The target is a bacterial toxin of the BrnT family, with this sequence: MNLIYNGFEWDKGNTDKSFLKHGVSCEEAEQIFGLDPFIFEDSKHSTLQEKRFIALGETISAKLLFIAFTLRKNLLRIISARPMSQKERTWHENQRKKESF

The starting binder is an antibody Fv: VH: QVQLQQSGAELARPGASVKLSCKASGYTSTYDDSNWVKQRTGQGLEWIGEIMTLFDVTYYNEKFKGKATLTADKSSSTAYMQLSSLTSEDSAVYFCTRPLDSDTGDDAYFAYWGQGTLVTVSA VL: QAVVTQESALTTSPGETVTLTCRSSTGAITTSNHANWVQEKPDHLFTGLIGGTSNRLPGVPARFSGSLIGDKAALTITGAQTEDEAIYFCALVYVEYSVFGGGTKLTVL

Folding the sequences together gives this model.
């Protein structure tokens, strides 16, 4: 899935949330969107008014992240960011191997 | 509160198929993953398989490949298991079980359990 | 595939500390096996107790704890109570499959 967005939306409601909860900074979370992440629609949490998505990707420092996000007026709003689980890392590694070959 | 509600008891003939359901309520995880487990009378638990709906991945215990088919409906948080070509050895109680409902990517895979569905295959 | 072995039965008394163990045929159990512990009470009432080797699930009494002891996963009940009489299953979680042990019947007299 190719995303079109003009930047990130940060406010008081999401700026510190993932760092305080999971130790993932805003800067780390933004990085994965420039480094070819895997994107899924989160149909369980999407509405007609607001689609929600999941990104699985890697930071510049090779940190593996799971990010929930939405798009608002062509801005990317990160809802939460955390390290990948073991099953997520395994899936991600397998997909990257397929892309290499 | 997470609750897993399974479909009612099944009485089937040898060679038939049955389809069991397991509906989750109060479960908020994006993954919506389900495991299925078999328990024969007076015996332990056998893991049948796992369906991971976000990744569209299904894993099966080798013993149950060709016997069990796992599917899911994301919109209703309902998992299904079809058992085919039934024999008396398929008579058991079948459980669905789900991982802990957490956004931390935790390692609790059998946190919530359905009430079980009795399948009886008549001779 | 791994075979997971547990004690078939243990007996304890109220107030005593009892430890149930879980062993894998393929070698030492580590945190990478994500041992889970599940309690079965009559009639088919299953409750998750422990995930990820040592993480007590919400609502589980503090007397239940999980650990690794040598090559085994362990469930310890510190100060057993009569309501703890149940069957306890260990499960090991691998990437593409999971395996349950045979279960331990705990009697509290």
């Amino acid at each position: 899935m190719n995303l079109i967005y003009n930047g990130f939306e940060w406010d008081k409601g999401n700026t510190d949330k993932s760092f305080l909860k999971h130790g993932v900074s805003c800067e780390e979370a933004e990085q994965i969107f420039g480094l070819d992440p895997f994107i899924f629609e989160d149909s369980k949490h999407s509405t007609l008014q607001e689609k929600r998505f999941i990104a699985l990707g890697e930071t510049i420092s090779a940190k593996l992240l799971f990010i929930a996000f939405t798009l608002r007026k062509n801005l990317l709003r990160i809802i939460s960011a955390r390290p990948m689980s073991q099953k997520e890392r395994t899936w991600h590694e397998n997909q990257r191997k397929k892309e290499s070959f | 509160q997470v609750q897993l509600q399974q479909s009612g008891a099944e009485l089937a003939r040898p060679g038939a198929s049955v389809k069991l359901s397991c509906k989750a309520s109060g479960y908020t995880s994006t993954y919506d993953d389900s495991n299925w487990v078999k328990q024969r009378t007076g015996q332990g638990l056998e893991w049948i398989g796992e369906i991971m709906t976000l990744f569209d991945v299904t894993y099966y215990n080798e013993k149950f490949k060709g016997k069990a088919t796992l599917t899911a409906d994301k919109s209703s948080s309902t998992a299904y298991m079809q058992l085919s070509s039934l024999t008396s050895e398929d008579s058991a109680v079948y459980f669905c079980t789900r991982p802990l409902d957490s956004d931390t990517g935790d390692d609790a895979y059998f946190a919530y359990w359905g009430q079980g569905t009795l399948v009886t295959v008549s001779a | 595939q791994a075979v997971v072995t547990q004690e078939s039965a243990l007996t304890t008394s109220p107030g005593e500390t009892v430890t149930l163990t879980c062993r894998s045929s393929t070698g030492a159990i580590t945190t990478s096996n994500h041992a889970n512990w599940v309690q079965e009470k009559p009639d088919h009432l299953f409750t998750g107790l422990i995930g990820g080797t040592s993480n007590r699930l919400p609502g589980v009494p503090a007397r239940f704890s999980g650990s690794l002891i040598g090559d085994k996963a362990a469930l310890t009940i510190t100060g057993a109570q009569t309501e703890d009489e149940a069957i306890y299953f260990c499960a090991l979680v691998y990437v593409e499959y999971s395996v349950f042990g045979g279960g331990t019947k705990l009697t509290v007299l």

The site combines strand residues (Phe40, Glu41, Ile54, Leu56, Phe66, Arg82), loop residues (Asp42, Lys44, His45, Ser85) and helical residues (Gln86, Lys87, Glu88, Thr90, Trp91). Binder residues carry H: for heavy chain or L: for light, numbered sequentially along each chain; target residues have no prefix.

All structures and binding effects here are inferred by computation, not observed. Each mutant is made from the baseline, the best design so far. The first baseline, the starting Fv, cannot be placed confidently on the target.

## Mutant 1: CDR-H2

Should H:Phe55→Lys be adopted, the target is predicted to be held more weakly. The substitution trades an aromatic ring for a flexible, charged chain. Neither version docks convincingly, so contacts cannot explain the difference. H:Phe55 stays.

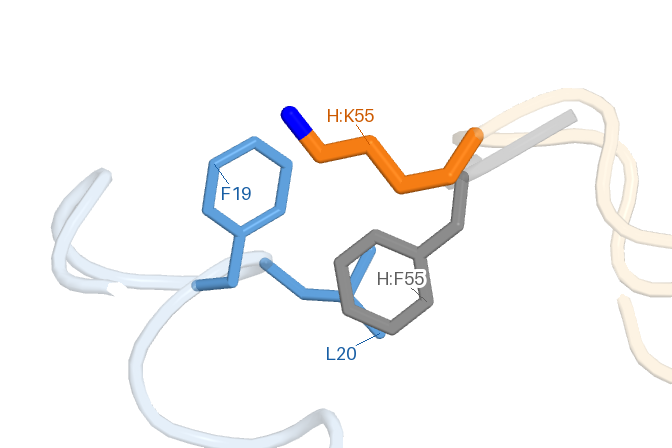
H:Phe55→Lys near Phe19 and Leu20, with the old binder laid onto the new pose; the old side chain is gray, the new one orange and the target blue. Throughout, dashed lines are the polar contacts of just the one model drawn; the text counts only contacts that most of the models share.

## Mutant 2: CDR-H3

The binder with H:Ala108→Arg is a stronger predicted hit and becomes the baseline. The Fv now settles on the target, yet the arginine makes no lasting contact with it. Any benefit may be indirect, perhaps through the shape or charge of this acidic loop.

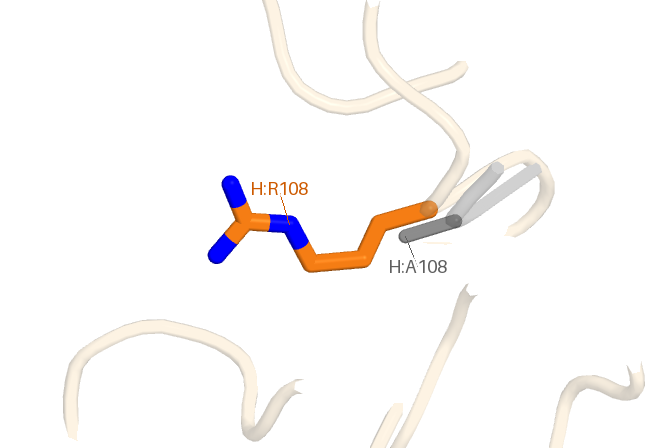
H:Ala108→Arg, with no target residue close enough to draw.

## Mutant 3: CDR-H2

Relative to the baseline, H:Phe55→Leu makes the modelled interaction much stronger, and it is carried forward. The phenylalanine lay against Phe40, Leu56, Glu88 and Trp91. Leucine touches only Phe40 and Trp91, but adds a backbone hydrogen bond to Trp91. A smaller hydrophobic side chain probably lets the loop seat better, which can matter more than touching many residues.

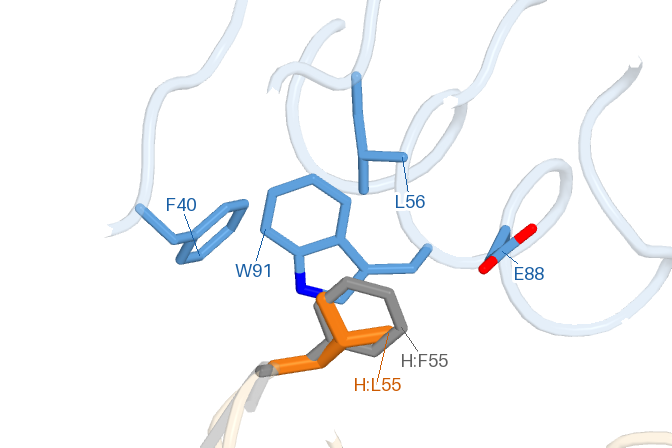
H:Phe55→Leu beside Phe40, Leu56, Glu88 and Trp91.

## Mutant 4: CDR-H2 and CDR-H3

With H:Leu54→Phe and H:Tyr109→Arg adopted together, the target is expected to be held more tightly, so both join the baseline. The new ring keeps leucine's contact with Phe40 and also reaches Ile54, extending the hydrophobic packing. H:Tyr109 rested against Lys87, whereas arginine puts a like charge near it, normally a cost. Meanwhile, H:Asp33 gains a salt bridge to Lys87. Neither substitution is tested alone, so the credit cannot be divided.

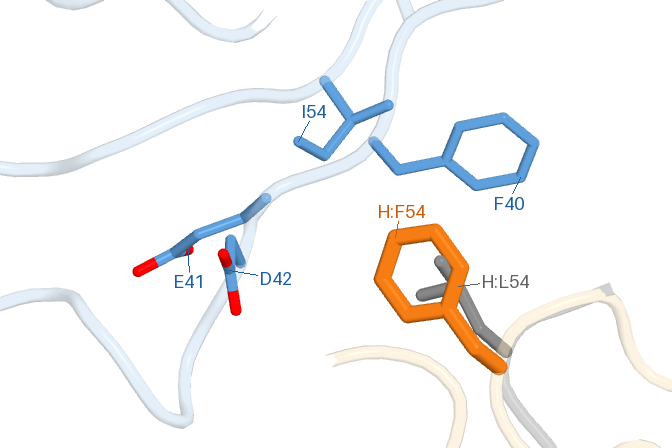
H:Leu54→Phe among Phe40, Glu41, Asp42 and Ile54.

## Mutant 5: CDR-H2 and CDR-H3

The binder with H:Leu55→Val and H:Asp106→Ser is a far weaker predicted hit and is set aside. It no longer has a reliable pose. H:Leu55 engaged Phe40 and Trp91, while H:Asp106 lay against Ser85 and Gln86 and hydrogen-bonded to the backbone of Gln86 and Lys87. Valine is shorter than leucine, and serine lacks aspartate's charge; either could be responsible.

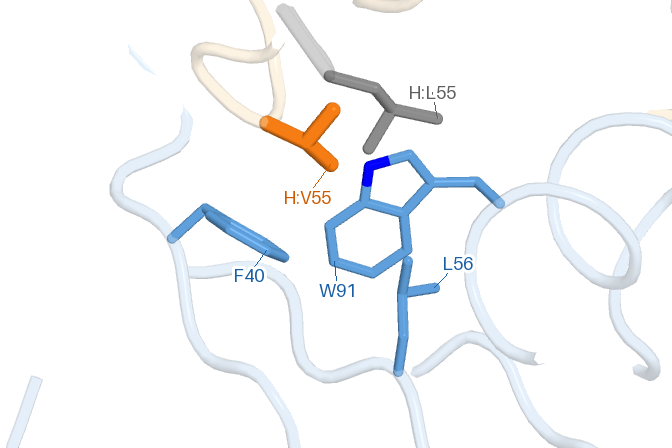
H:Leu55→Val near Phe40, Leu56 and Trp91.

## Mutant 6: CDR-L1

L:His34→Glu leaves the computed interaction about as strong as before, and the baseline stands. Histidine's hydrogen bond to Gln86 disappears, and glutamate finds no steady partner. That bond appears dispensable, perhaps because water can satisfy these polar groups equally well.

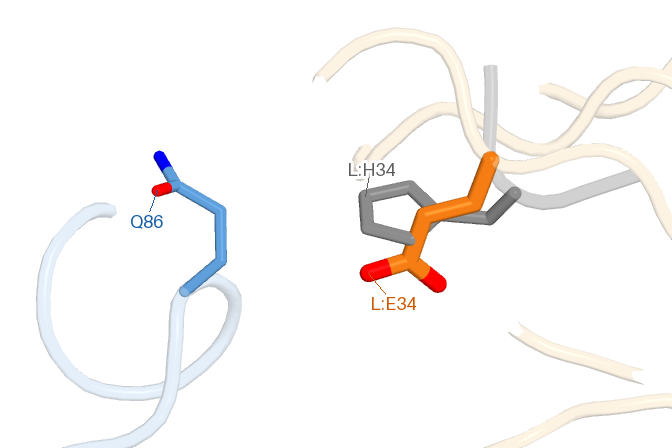
L:His34→Glu near Gln86.

## Mutant 7: CDR-H1

Should H:Ser29→Tyr be adopted, the target is predicted to be held about equally tightly. Both residues hydrogen-bond to Lys44 through the backbone, which probably explains why a much larger side chain matters so little. The baseline keeps serine.

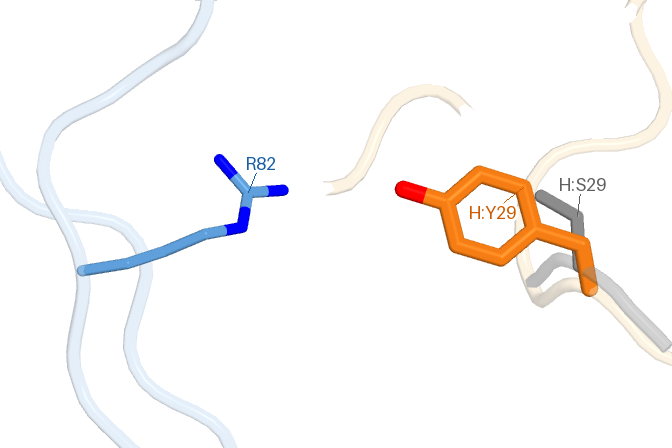
H:Ser29→Tyr near Arg82.

## Mutant 8: CDR-H3

The binder with H:Ser102→Asp is a comparable predicted hit and does not replace the baseline. Neither residue consistently touches the target, so the added charge has no evident partner. Elsewhere, the backbone hydrogen bond from H:Tyr27 to Lys44 drops out at no apparent cost.

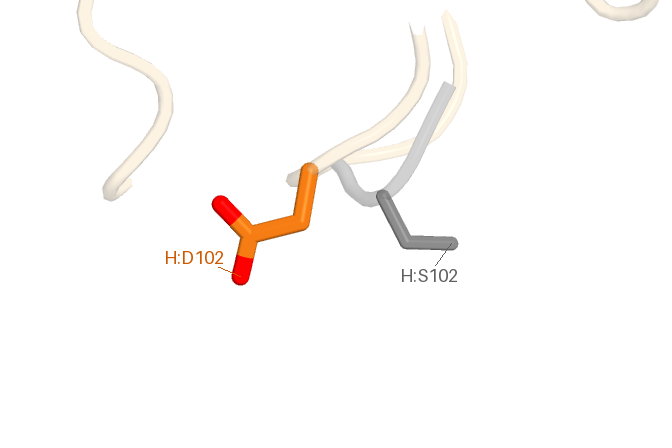
H:Ser102→Asp, with no target residue within drawing range.

## Mutant 9: CDR-H1 and CDR-H2

Together, H:Asp32→Tyr and H:Leu55→Val make the modelled interaction much weaker, and both are dropped. The Fv cannot be placed with confidence. Tyrosine cannot reproduce the salt bridge from H:Asp32 to Lys44, and valine may fall short of Phe40 and Trp91. H:Val55 has now appeared in two mutants that lose the pose, which casts suspicion on it without isolating it.

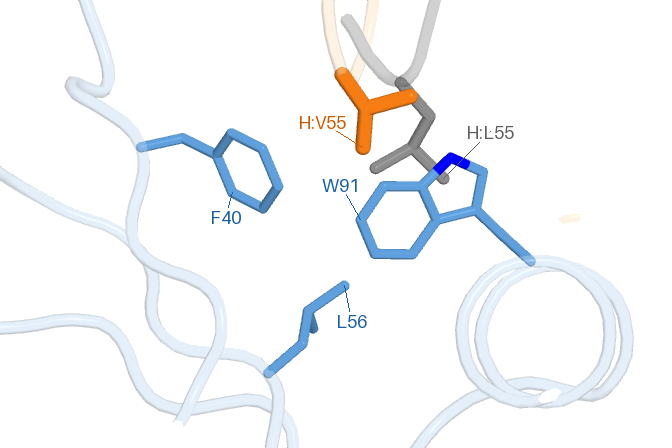
H:Leu55→Val with Phe40, Leu56 and Trp91.

## Mutant 10: CDR-H3

If H:Asp106→Leu is adopted, the target is expected to be held more weakly, so aspartate remains. Leucine keeps none of its contacts with Ser85, Gln86 or Lys87. Backbone NH groups at the start of a helix lack partners within it, and a carboxylate suits them well. H:Asp106 plausibly caps the helix this way, which a hydrocarbon side chain cannot do.

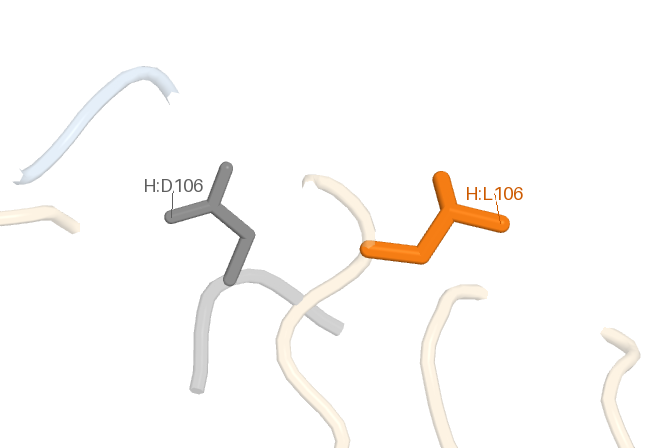
H:Asp106→Leu, with the old binder laid onto the new pose and no target residue near enough to show.

## Mutant 11: CDR-H1

The binder with H:Asp33→Ser is a much weaker predicted hit and is discarded. The salt bridge to Lys87 goes, and serine makes no stable contact. The neighbours suffer too: H:Thr30 loses its hydrogen bond to His45, H:Tyr31 its packing against Phe66, and H:Asp32 its salt bridge to Lys44. This one charge pair seems to help position the whole loop.

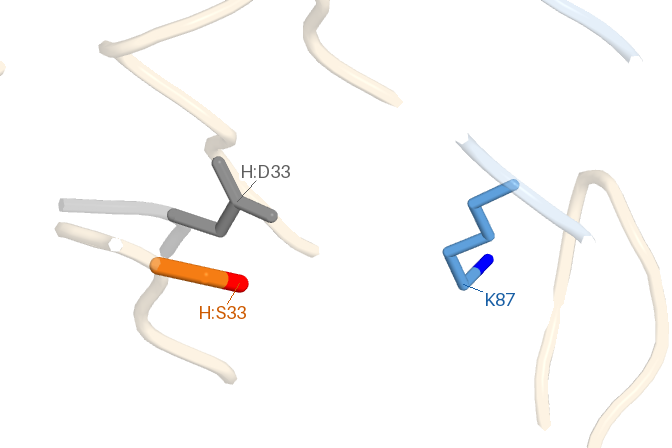
H:Asp33→Ser near Lys87.

## Mutant 12: CDR-H2

Relative to the baseline, H:Phe54→Tyr makes the computed interaction far weaker, so phenylalanine stays. The ring keeps Ile54 but leaves Phe40 for Phe66 and Glu88, hydrogen-bonding to the latter. H:Tyr31 gains contact with Arg82, but H:Thr30 loses its bonds to Asp42 and His45, and H:Asp33 its bridge to Lys87. The hydroxyl's need for a polar partner may shift the binder, costing more than the new bond returns.

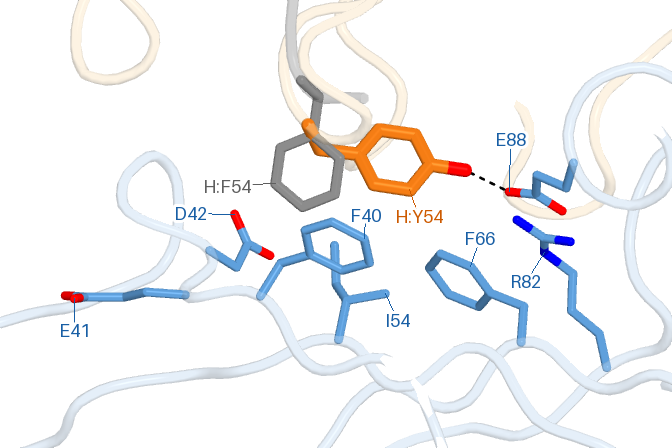
H:Phe54→Tyr amid Phe40, Asp42, Ile54, Phe66, Arg82 and Glu88.

## Mutant 13: CDR-H1

Should H:Thr30→Asn be adopted, the predicted hold on the target weakens, and threonine is retained. Asparagine still hydrogen-bonds to Asp42 and His45, but leans on Lys44 instead of Asp42, while H:Tyr27 loses its backbone bond to Lys44. That bond was expendable in mutant 8, so the fit of threonine's compact, branched side chain is the likelier explanation.

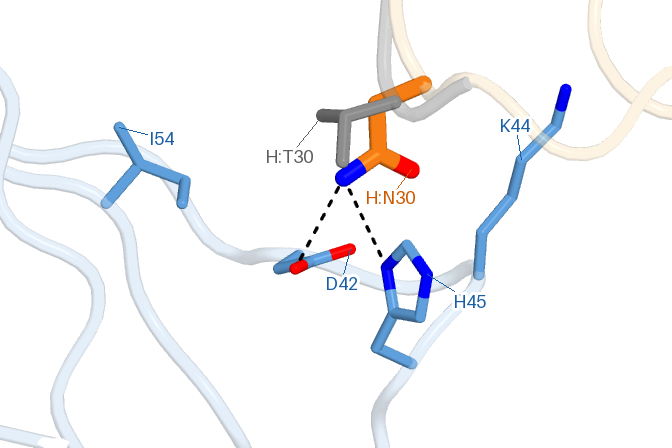
H:Thr30→Asn beside Asp42, Lys44, His45 and Ile54.

## Mutant 14: CDR-H1

The binder with H:Tyr27→Gln and H:Tyr31→Ile is a far weaker predicted hit, leaving the baseline unchanged. Glutamine loses the backbone bond to Lys44. Isoleucine still touches Phe66 but gives up tyrosine's packing and hydrogen bond with Glu88. The interface also shifts: H:Thr28 loses its backbone bond to His45, H:Thr30 meets Ile54, and H:Leu55 exchanges Phe40 for Glu88. Either tyrosine, or both, may help hold the loop in place.

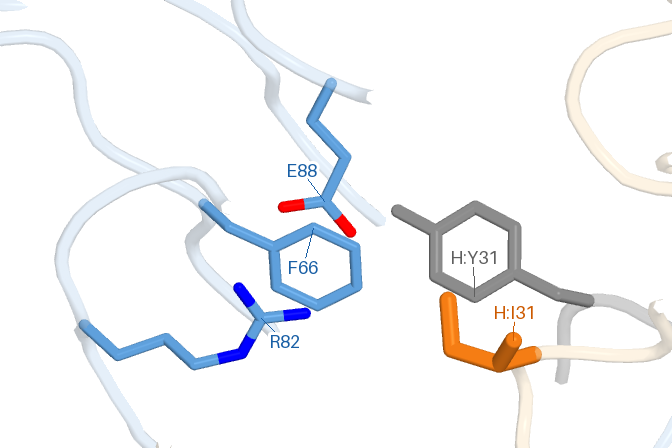
H:Tyr31→Ile near Phe66, Arg82 and Glu88.

## Mutant 15: CDR-H1 and CDR-H3

Combining H:Asp33→Gln and H:Asp106→His makes the modelled interaction much weaker, and neither is kept. No dependable pose remains. The substitutions remove the carboxylates that engaged the side chain of Lys87 and the backbone of Gln86 and Lys87. The result fits the losses in mutants 10 and 11, though each share here is unknown.

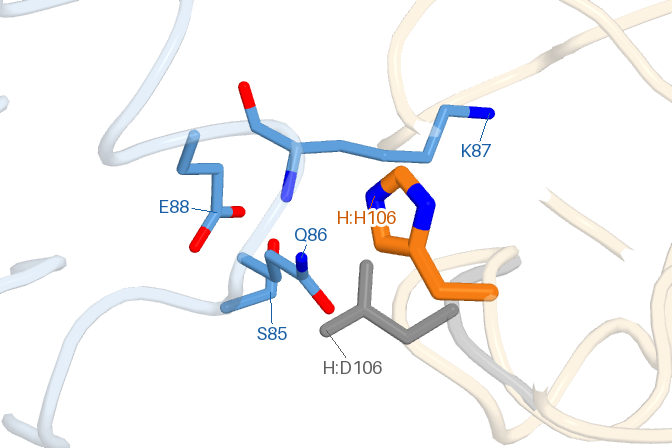
H:Asp106→His near Ser85, Gln86, Lys87 and Glu88, with the mutant laid onto the earlier design's pose.

## Mutant 16: CDR-H1

With H:Thr28→Arg adopted, the target is expected to be held about as tightly, so the baseline remains. Both residues bond to His45 through the backbone. As at H:Ser29, the side chain seems to matter little.

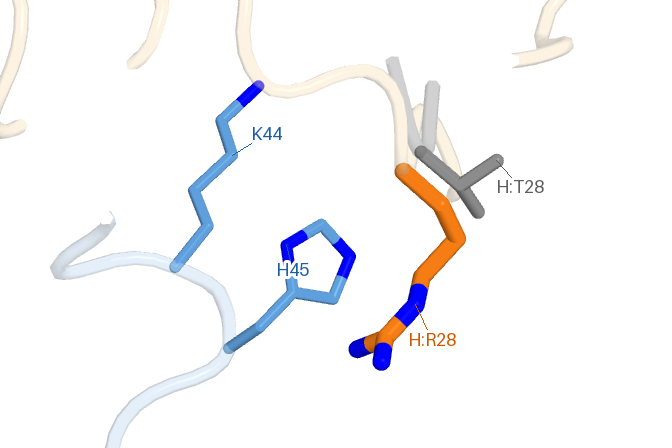
H:Thr28→Arg beside Lys44 and His45.

## What the target wants

The best design is mutant 4, carrying H:Leu54→Phe, H:Phe55→Leu, H:Ala108→Arg and H:Tyr109→Arg: VH: QVQLQQSGAELARPGASVKLSCKASGYTSTYDDSNWVKQRTGQGLEWIGEIMTFLDVTYYNEKFKGKATLTADKSSSTAYMQLSSLTSEDSAVYFCTRPLDSDTGDDRRFAYWGQGTLVTVSA VL: QAVVTQESALTTSPGETVTLTCRSSTGAITTSNHANWVQEKPDHLFTGLIGGTSNRLPGVPARFSGSLIGDKAALTITGAQTEDEAIYFCALVYVEYSVFGGGTKLTVL

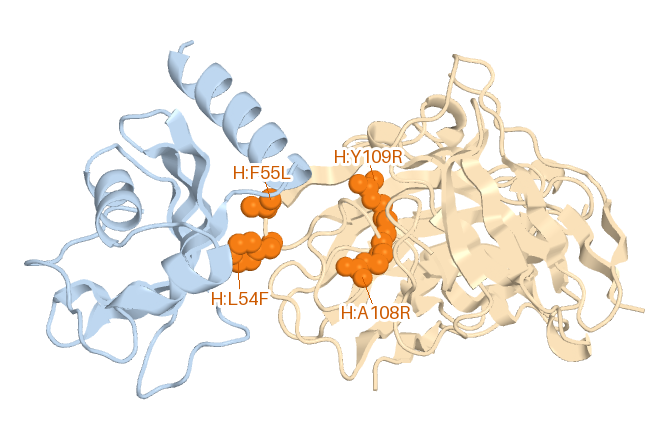
The final complex, with the target pale blue, the binder pale orange and side chains that differ from the start as orange spheres.

Its predicted binding is far stronger than the start's, although the modelled interface is only moderately confident.

The predictions favor hydrophobic side chains of the right size against Phe40, Ile54 and Trp91, supplied by H:Phe54 and H:Leu55. They also favor carboxylates around Lys87: H:Asp33 for its side chain and H:Asp106 for the backbone there. H:Glu50 adds another salt bridge to Lys87, while H:Met52, H:Thr104 and L:Val95 pack around Ser85 to Thr90, all untested.

In CDR-H1, compact, polar H:Thr30 suits Asp42 and His45. H:Tyr31 against Phe66 and Glu88, and H:Asp32 against Lys44, look worth keeping, though neither was changed alone. H:Arg108 helps for reasons the contacts do not reveal. H:Thr28, H:Ser29, H:Ser102 and L:His34 each tolerate the one substitution tried.

The predictions argue against neutralizing H:Asp33 or H:Asp106, adding a hydroxyl to H:Phe54, or swapping H:Thr30 for asparagine. In place of H:Leu55, they disfavor phenylalanine, lysine and, less certainly, valine.